# Fitting a nanobody to the surface of RsfS

The ribosomal silencing factor RsfS poses a mixed chemical problem. At the site considered here, aromatic and aliphatic side chains lie beside charged groups and exposed backbone. A binder has to cover the oily parts without stranding polar atoms away from water or a partner. All effects on binding described below, like the structures behind them, are predicted by computation and have not been measured.

Target sequence: MSSKDIAIKLAEMLNDKKAEDIVVIDIAEKSSFADFLVVASGTSDRHIESLIDDVEVLAAKDGFTTKGVEGKNGTGWILIDLCDVIVNVFSREMRTKYNIEKVWADCEMTRVEE

Starting nanobody: QVQLVESGGGLVQPGGSLRLSCAASRSFSIAEIVGWYRQAPGKERESVASHIQGREAKYADSVKGRFTISRDNAKNTVYLQMNSLKPEDTAVYYCTTGNIVFLEKSWGQGTQVTVSS

Predicted complex (target, then binder):
Amino acid sequence: MSSKDIAIKLAEMLNDKKAEDIVVIDIAEKSSFADFLVVASGTSDRHIESLIDDVEVLAAKDGFTTKGVEGKNGTGWILIDLCDVIVNVFSREMRTKYNIEKVWADCEMTRVEE
Amino acid sequence: QVQLVESGGGLVQPGGSLRLSCAASRSFSIAEIVGWYRQAPGKERESVASHIQGREAKYADSVKGRFTISRDNAKNTVYLQMNSLKPEDTAVYYCTTGNIVFLEKSWGQGTQVTVSS
């Protein structure tokens, strides 16, 4: 399974779990260590925590290696490092504050519609 | 904002070794890429080595097999072991950090390495 297939599968699962504003960003040309960012927003701290759990379950089920999870519940940003794919789940507030899409505006982006 | 301070540079003969250190003012996150860049006189700054926790380090072709990046997380310190040094390695060496999710890096002040007979 390619890193693109992994990123899309994660984004589709996040959509099924009602995450908002889901985008997959192809960063391979500008990043030395990852191919894709998957970015999503949760609607509450509990929803964000549930989404992170679901990402970890899917990764384990499909044999992806989780290198680490960083961020504290309640901070509005949790990152999951799956090596070639980096998943980021934000609160709505922190999504706006960090504005990840602007950082990677020159990269190809795929939005996952609800 | 992280502060980075390099040390360990100096004058060394061709074939010699040096170990550079980079002390950070805080702990590194799992998402941080640490690295070393160098800038020789009249040249552009170039990446030498980079590393993110849990993965293999990456090196410029010109230093592969001679240089090793490592870190001591307990001391908030990144190292560059430089072996089999050549005159072409003469440069100011800079330590960097940056979160993998962002493009912006923090930089140290640099330490001079001179390889000369």

Numbering runs sequentially along each chain and follows no antibody scheme.

In the starting model, CDR1 residues I30 and A31 make backbone hydrogen bonds to target E70. Binder I33, S50, I52, R55, K58 and I100 gather around target F33, and R55 forms a salt bridge with target D81. In CDR3, V101, F102 and L103 cover target W77, Y98, I100, V103 and W104. Both chains have an I100. Each step mutates the working design, the best so far, which at first is this nanobody.

## Step 1: I100V, V101E, F102M

Together, I100V, V101E and F102M bring a large predicted loss, and the model finds no reliable placement for the nanobody. Binder V101 normally lies against target W77 and I100. Burying a glutamate there is plausibly costly, though its effect cannot be separated from those of its mutated neighbors. The starting nanobody remains the working design.

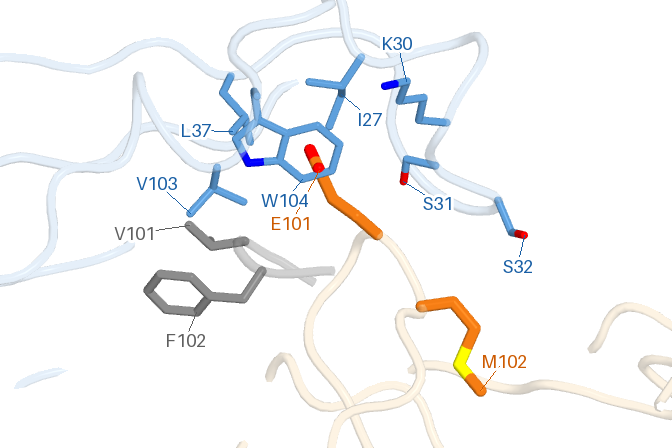
V101E and F102M are laid onto the earlier pose near target L37, V103 and W104, with old side chains gray, new ones orange and target residues blue. Throughout, dashed lines are the polar contacts of just the one model drawn; the description keeps to bonds found in a majority of the models.

## Step 2: I30K, L103M

With I30K and L103M, computed binding goes down, and the arrangement of the complex becomes uncertain. Lysine puts a charge where binder I30 rests along target G68, V69 and E70. Methionine keeps the position facing target V103 and W104 nonpolar but adds flexibility. Either could contribute, and both are dropped.

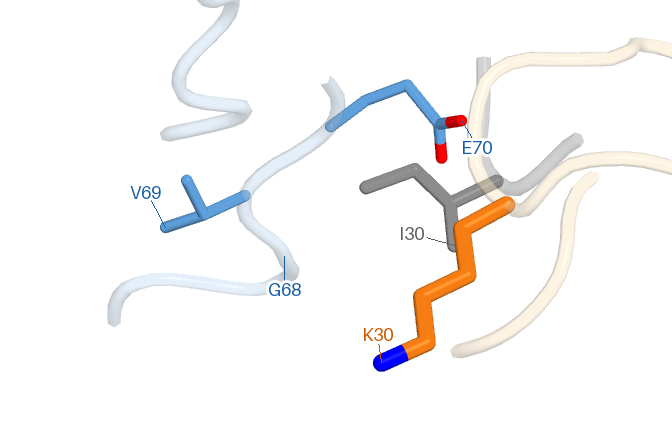
I30K is shown beside target G68, V69 and E70.

## Step 3: I30Y, A31R

I30Y and A31R make the nanobody less likely to bind, by the model. The tyrosine gains a hydrogen bond to the backbone of target K67 but gives up packing against V69 and E70. The arginine touches target E70 and L79 without keeping alanine's backbone hydrogen bond, and binder F102 loses target I100. The new bond apparently does not repay these losses, so neither mutation stays.

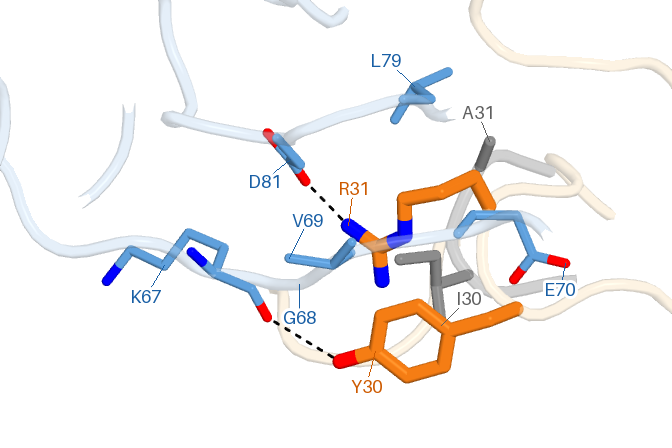
I30Y and A31R appear with target K67, G68, E70 and L79.

## Step 4: I100H, V101F

Computed binding falls sharply with I100H and V101F, leaving no dependable structure. Histidine brings polar ring atoms to a position that touches target F33 and I86, while phenylalanine needs much more room than valine. A mismatch in polarity or shape is a reasonable inference. The pair is discarded.

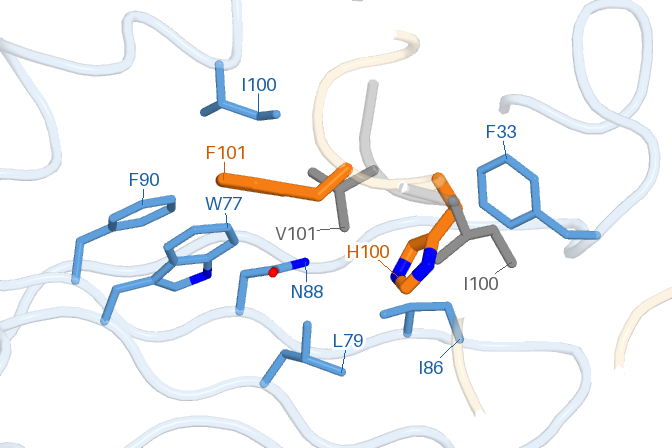
I100H and V101F sit among target F33, W77, L79 and I86.

## Step 5: A31L, S50Y, E56M

A31L, S50Y and E56M give a large predicted loss and are set aside. Two small binder side chains grow: A31 beside target L79, and S50 against target F33. Binder E56 only grazes that ring. Crowding may be responsible, but the model offers no trustworthy complex in which to check.

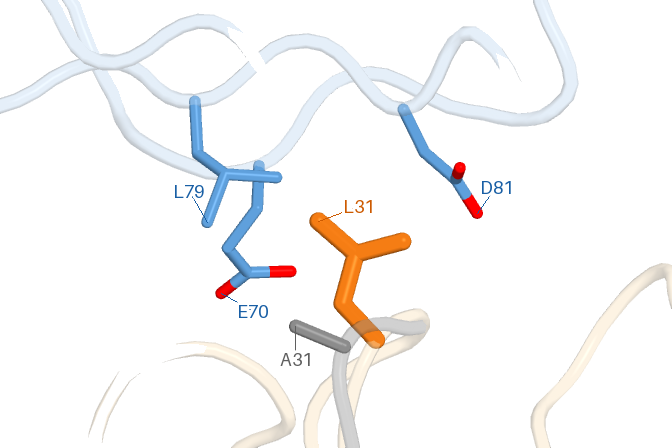
A31L is drawn with target E70, L79 and D81.

## Step 6: I52K, E56D

The variant carrying I52K and E56D is far less likely to bind, by the model, and has no settled orientation. Binder I52 offers target F33 a branched hydrocarbon surface, which a flexible, charged lysine may replace poorly. Shortening the peripheral E56 looks milder, but is not tested alone. Neither is kept.

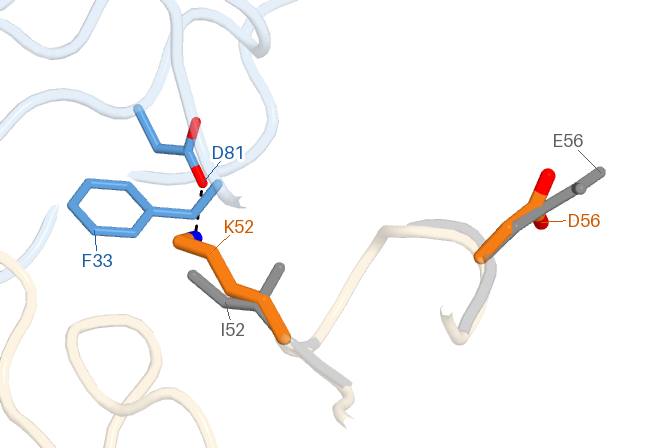
I52K and E56D are shown near target F33 and D81.

## Step 7: I52F, E56I

I52F and E56I also send computed binding far down, and the working design stands. Both new side chains are hydrophobic, yet the model cannot place this variant with confidence. Read alongside step 6, this suggests that isoleucine's shape matters beside target F33, or that binder E56 does more than its slight contact implies.

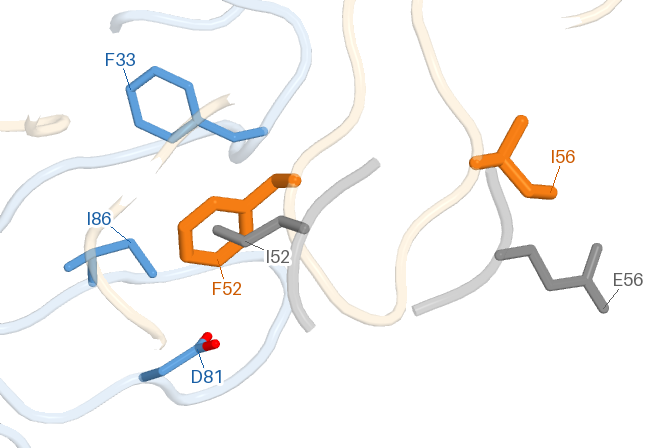
I52F and E56I appear beside target F33, D81 and I86.

## Step 8: G54E, R55K, L103F

Combining G54E, R55K and L103F produces a large predicted loss, with no credible complex. Binder R55 pairs with target D81 while hydrogen bonding to the backbone of target F33 and C83. Lysine keeps the charge but lacks arginine's broad, flat array of donors, so it may not sustain this network. Added charge near target K67 and a ring against target W104 could also contribute. All three are dropped.

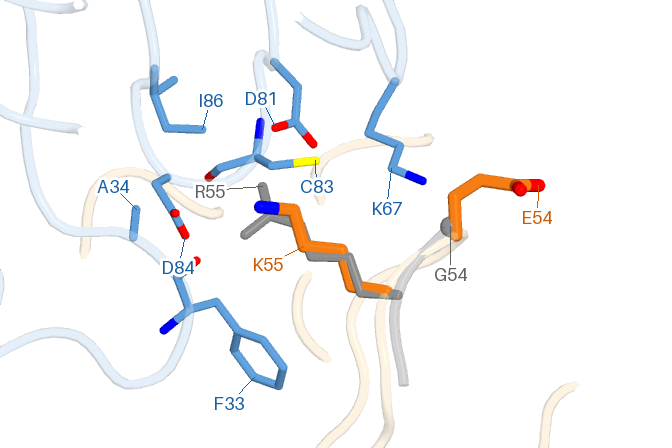
R55K and G54E are laid onto the earlier pose near target F33, K67, D81 and C83.

## Step 9: I33V, F102Y

I33V with F102Y lowers computed binding steeply. Valine trims a carbon from a contact with target F33, and tyrosine adds a hydroxyl to the ring lying among target W77, Y98, I100 and V103. That hydroxyl might lack a partner, although the new geometry is too uncertain to tell. These seemingly conservative mutations are not retained.

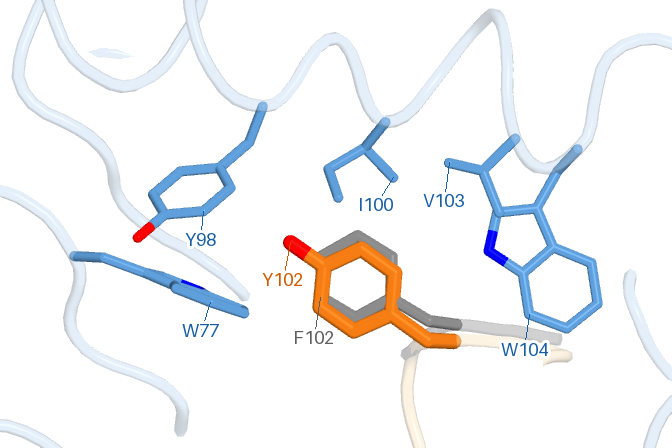
F102Y is shown among target W77, Y98, I100 and V103.

## Step 10: V101Y, L103F

For V101Y and L103F, the predicted loss is large, and no clear binding mode emerges. The original aliphatic residues lie against target W77 and W104, respectively. Each position has now taken an aromatic ring in two losing variants, hinting that these tryptophans leave little room for one. The working design is unchanged.

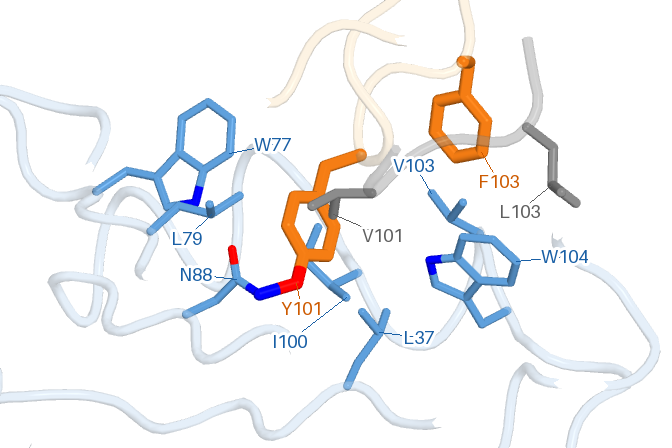
V101Y and L103F appear with target L37, W77, V103 and W104.

## Step 11: S29M, H51K, F102W

S29M, H51K and F102W leave the nanobody much less likely to bind, by the model, and are rejected. Binder S29 only brushes target E70, as H51 does target F33, whereas F102 is well surrounded. Tryptophan may overfill that space. Without a reliable structure, however, the other two mutations remain suspects.

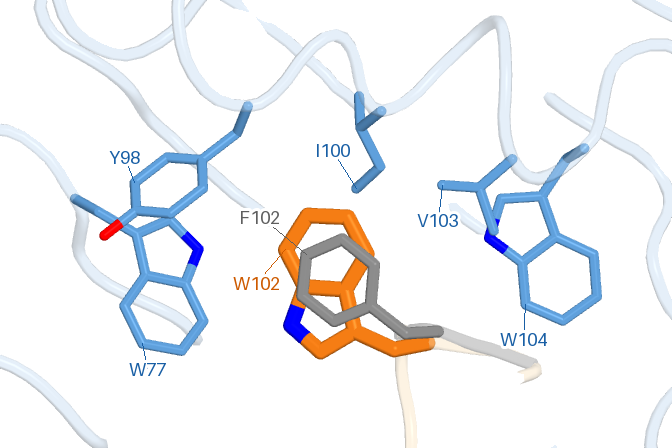
F102W is drawn with target W77, Y98, V103 and W104.

## Step 12: A31M, I33W, G54D

Under A31M, I33W and G54D, computed binding drops a long way and the docking is unresolved. Both CDR1 side chains grow, one beside target L79 and the other beside target F33, so crowding is again plausible. Any attraction between the new aspartate and target K67 evidently fails to compensate. None carries forward.

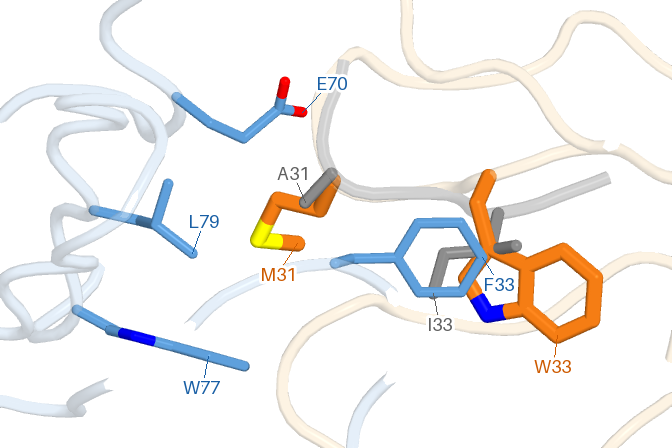
A31M and I33W are shown with target F33, E70, W77 and L79.

## Step 13: N99D, I100L

N99D and I100L cause a large predicted loss and are discarded. Size hardly changes: aspartate adds a charge at the edge of target W77, and leucine moves a branch point beside target F33 and I86. The old contacts do not explain so strong an effect, and the new ones cannot be assigned.

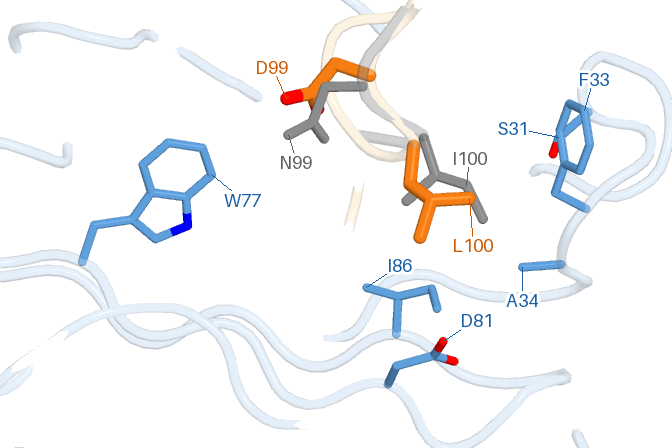
I100L and N99D appear near target F33, W77 and I86.

## Step 14: G54M, F102M

G54M and F102M yield a predicted gain, and this variant becomes the working design. Where glycine scarcely reaches target K67, binder M54 lies along target K67, G68 and E70. Even charged residues offer methylene groups for a nonpolar chain to rest on. Binder M102 keeps target Y98, I100 and V103 but releases W77.

Binder I30 shifts too, leaving target G68 and V69 and its backbone bond to E70 for target G71 and W77. The new packing at position 54 is an appealing explanation, but neither mutation is isolated. F102M also appeared in step 1, which now points suspicion toward its companions there.

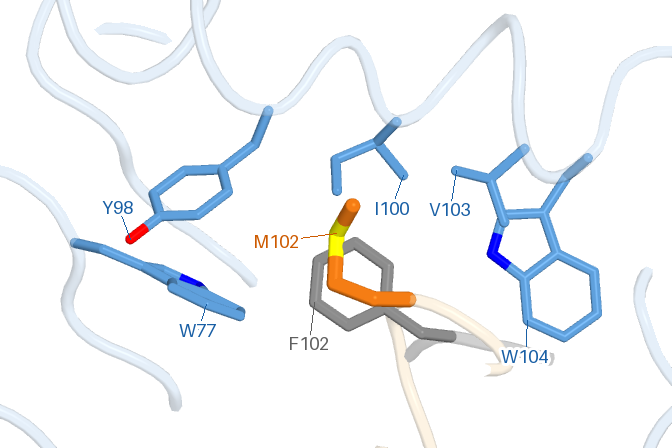
F102M is shown among target W77, Y98, I100 and V103.

## Step 15: S29R, L103K, K105E

Adding S29R, L103K and K105E leaves computed binding about level, so they are not adopted. Binder positions 29 and 105 make no lasting contact before or after, while binder I100 picks up target I86. K103 lies against target V103 and W104 as leucine does, probably using its hydrocarbon stem while its charged tip stays in water.

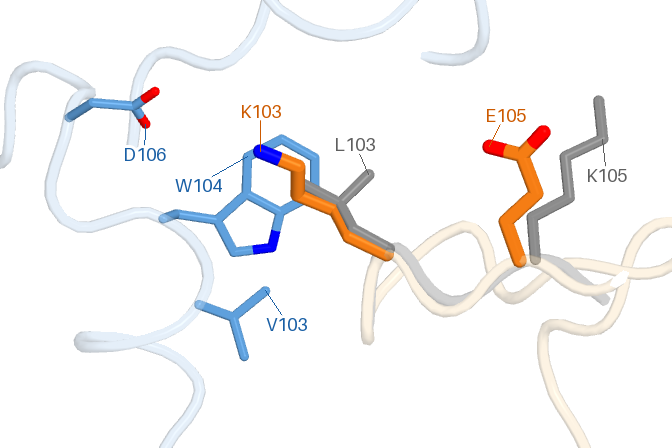
L103K and K105E are drawn with target V103, W104 and D106.

## Step 16: I52N, R55N, V101W

I52N, R55N and V101W make binding far less likely, by the model, with no convincing fit. Asparagine at 52 replaces a hydrophobic contact with target F33. At 55 it is short and neutral, unable to form the salt bridge to target D81. Tryptophan puts yet another ring at 101. Any of these could account for the loss, and the step 14 design stays.

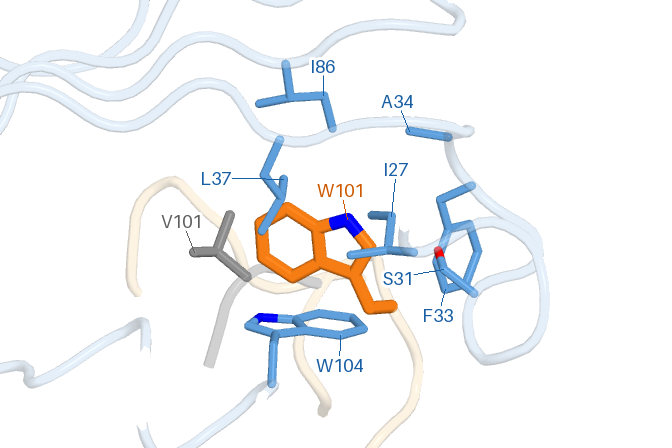
V101W is laid onto the earlier pose near target F33, L37, I86 and W104.

## Step 17: V101L, M102L, L103K

With V101L, M102L and L103K, computed binding goes up, and all three join the working design. Binder L101 keeps target W77 and the backbone hydrogen bond to target W104, and exchanges target I100 for F33, L37 and I86. Binder L102 holds target Y98 and regains W77, while leaving target I100 and V103. K103 preserves leucine's contacts.

Elsewhere, binder I33 and I52 come away from target F33, and binder I30 from target G71. Leucine at 101 may supply useful reach without a ring's bulk, but the gain belongs to the three mutations together.

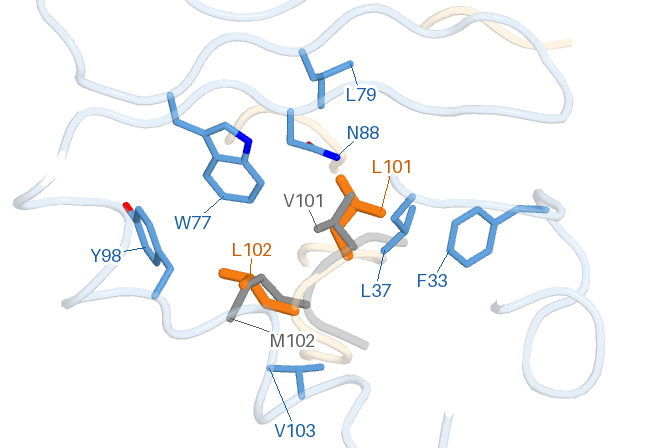
V101L and M102L sit among target F33, L37, W77 and Y98.

## Step 18: A31V, K58R, I100V

A31V, K58R and I100V result in a predicted loss and are not kept. Binder V31 touches target L79 but lacks alanine's backbone hydrogen bond to target E70. Position 58 still only skims target S32, and V100 still meets target F33.

Binder S29 gains a hydrogen bond to target E70, but binder I30 trades target W77 for G68 and V69, and binder M54 loses target G68 and E70. As in step 3, a larger residue at 31 may push CDR1 out of position.

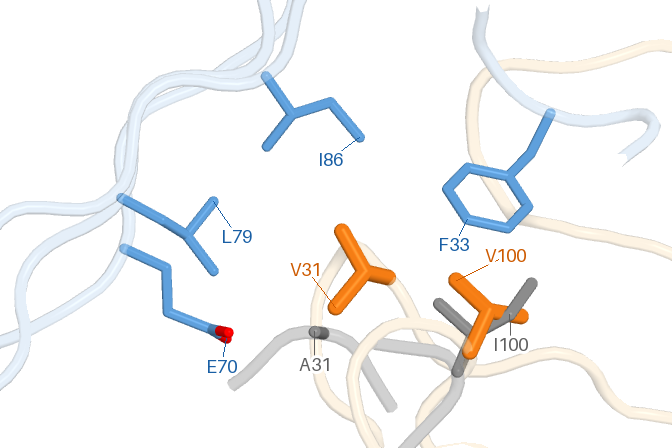
A31V and I100V appear with target F33, E70, L79 and I86.

## What RsfS wants from a binder

The best design overall comes from step 17. It carries G54M, V101L, F102L and L103K, and shows a large predicted gain over the start, with a confidently modelled interface.

Final sequence: QVQLVESGGGLVQPGGSLRLSCAASRSFSIAEIVGWYRQAPGKERESVASHIQMREAKYADSVKGRFTISRDNAKNTVYLQMNSLKPEDTAVYYCTTGNILLKEKSWGQGTQVTVSS

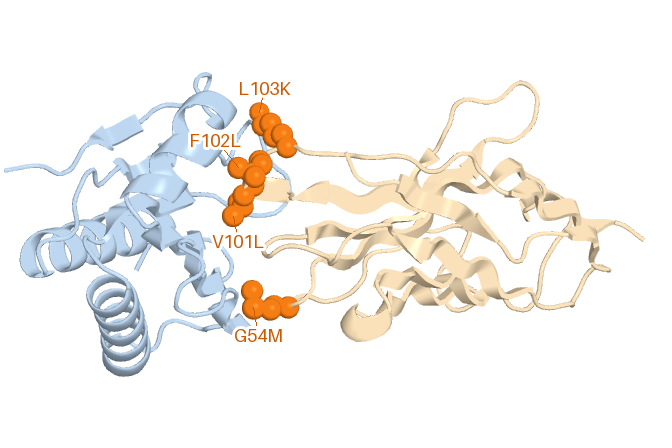
The whole final complex shows the target in pale blue and the binder in pale orange, with side chains that differ from the start as orange spheres.

The predictions favor medium-sized aliphatic side chains in CDR3. Binder I100 meets target F33, L101 spans target F33, L37, W77 and I86 while its backbone bonds to target W104, and L102 rests on target W77 and Y98. Position 103 accepts leucine or lysine, both of which offer hydrocarbon to target V103 and W104.

Around this core, they favor nonpolar packing from binder I30 against target E70, W77 and L79, and from binder M54 along the target strand from K67 to E70. The polar anchors are a small A31, with its backbone bond to target E70, and R55, which engages target D81 and the backbone of target F33 and C83.

The predictions disfavor enlarging binder position 31, putting an acid at 54 or 101, placing a ring at 101 or 103, and going beyond phenylalanine's size at 102. Every variant that replaces binder I30, I33, I52, R55, E56 or I100 also loses computed binding. Because mutations always come in groups, these cautions are inferences. The favored pattern is to keep the polar anchors and cover the hydrophobic surface with modestly sized, nonaromatic side chains.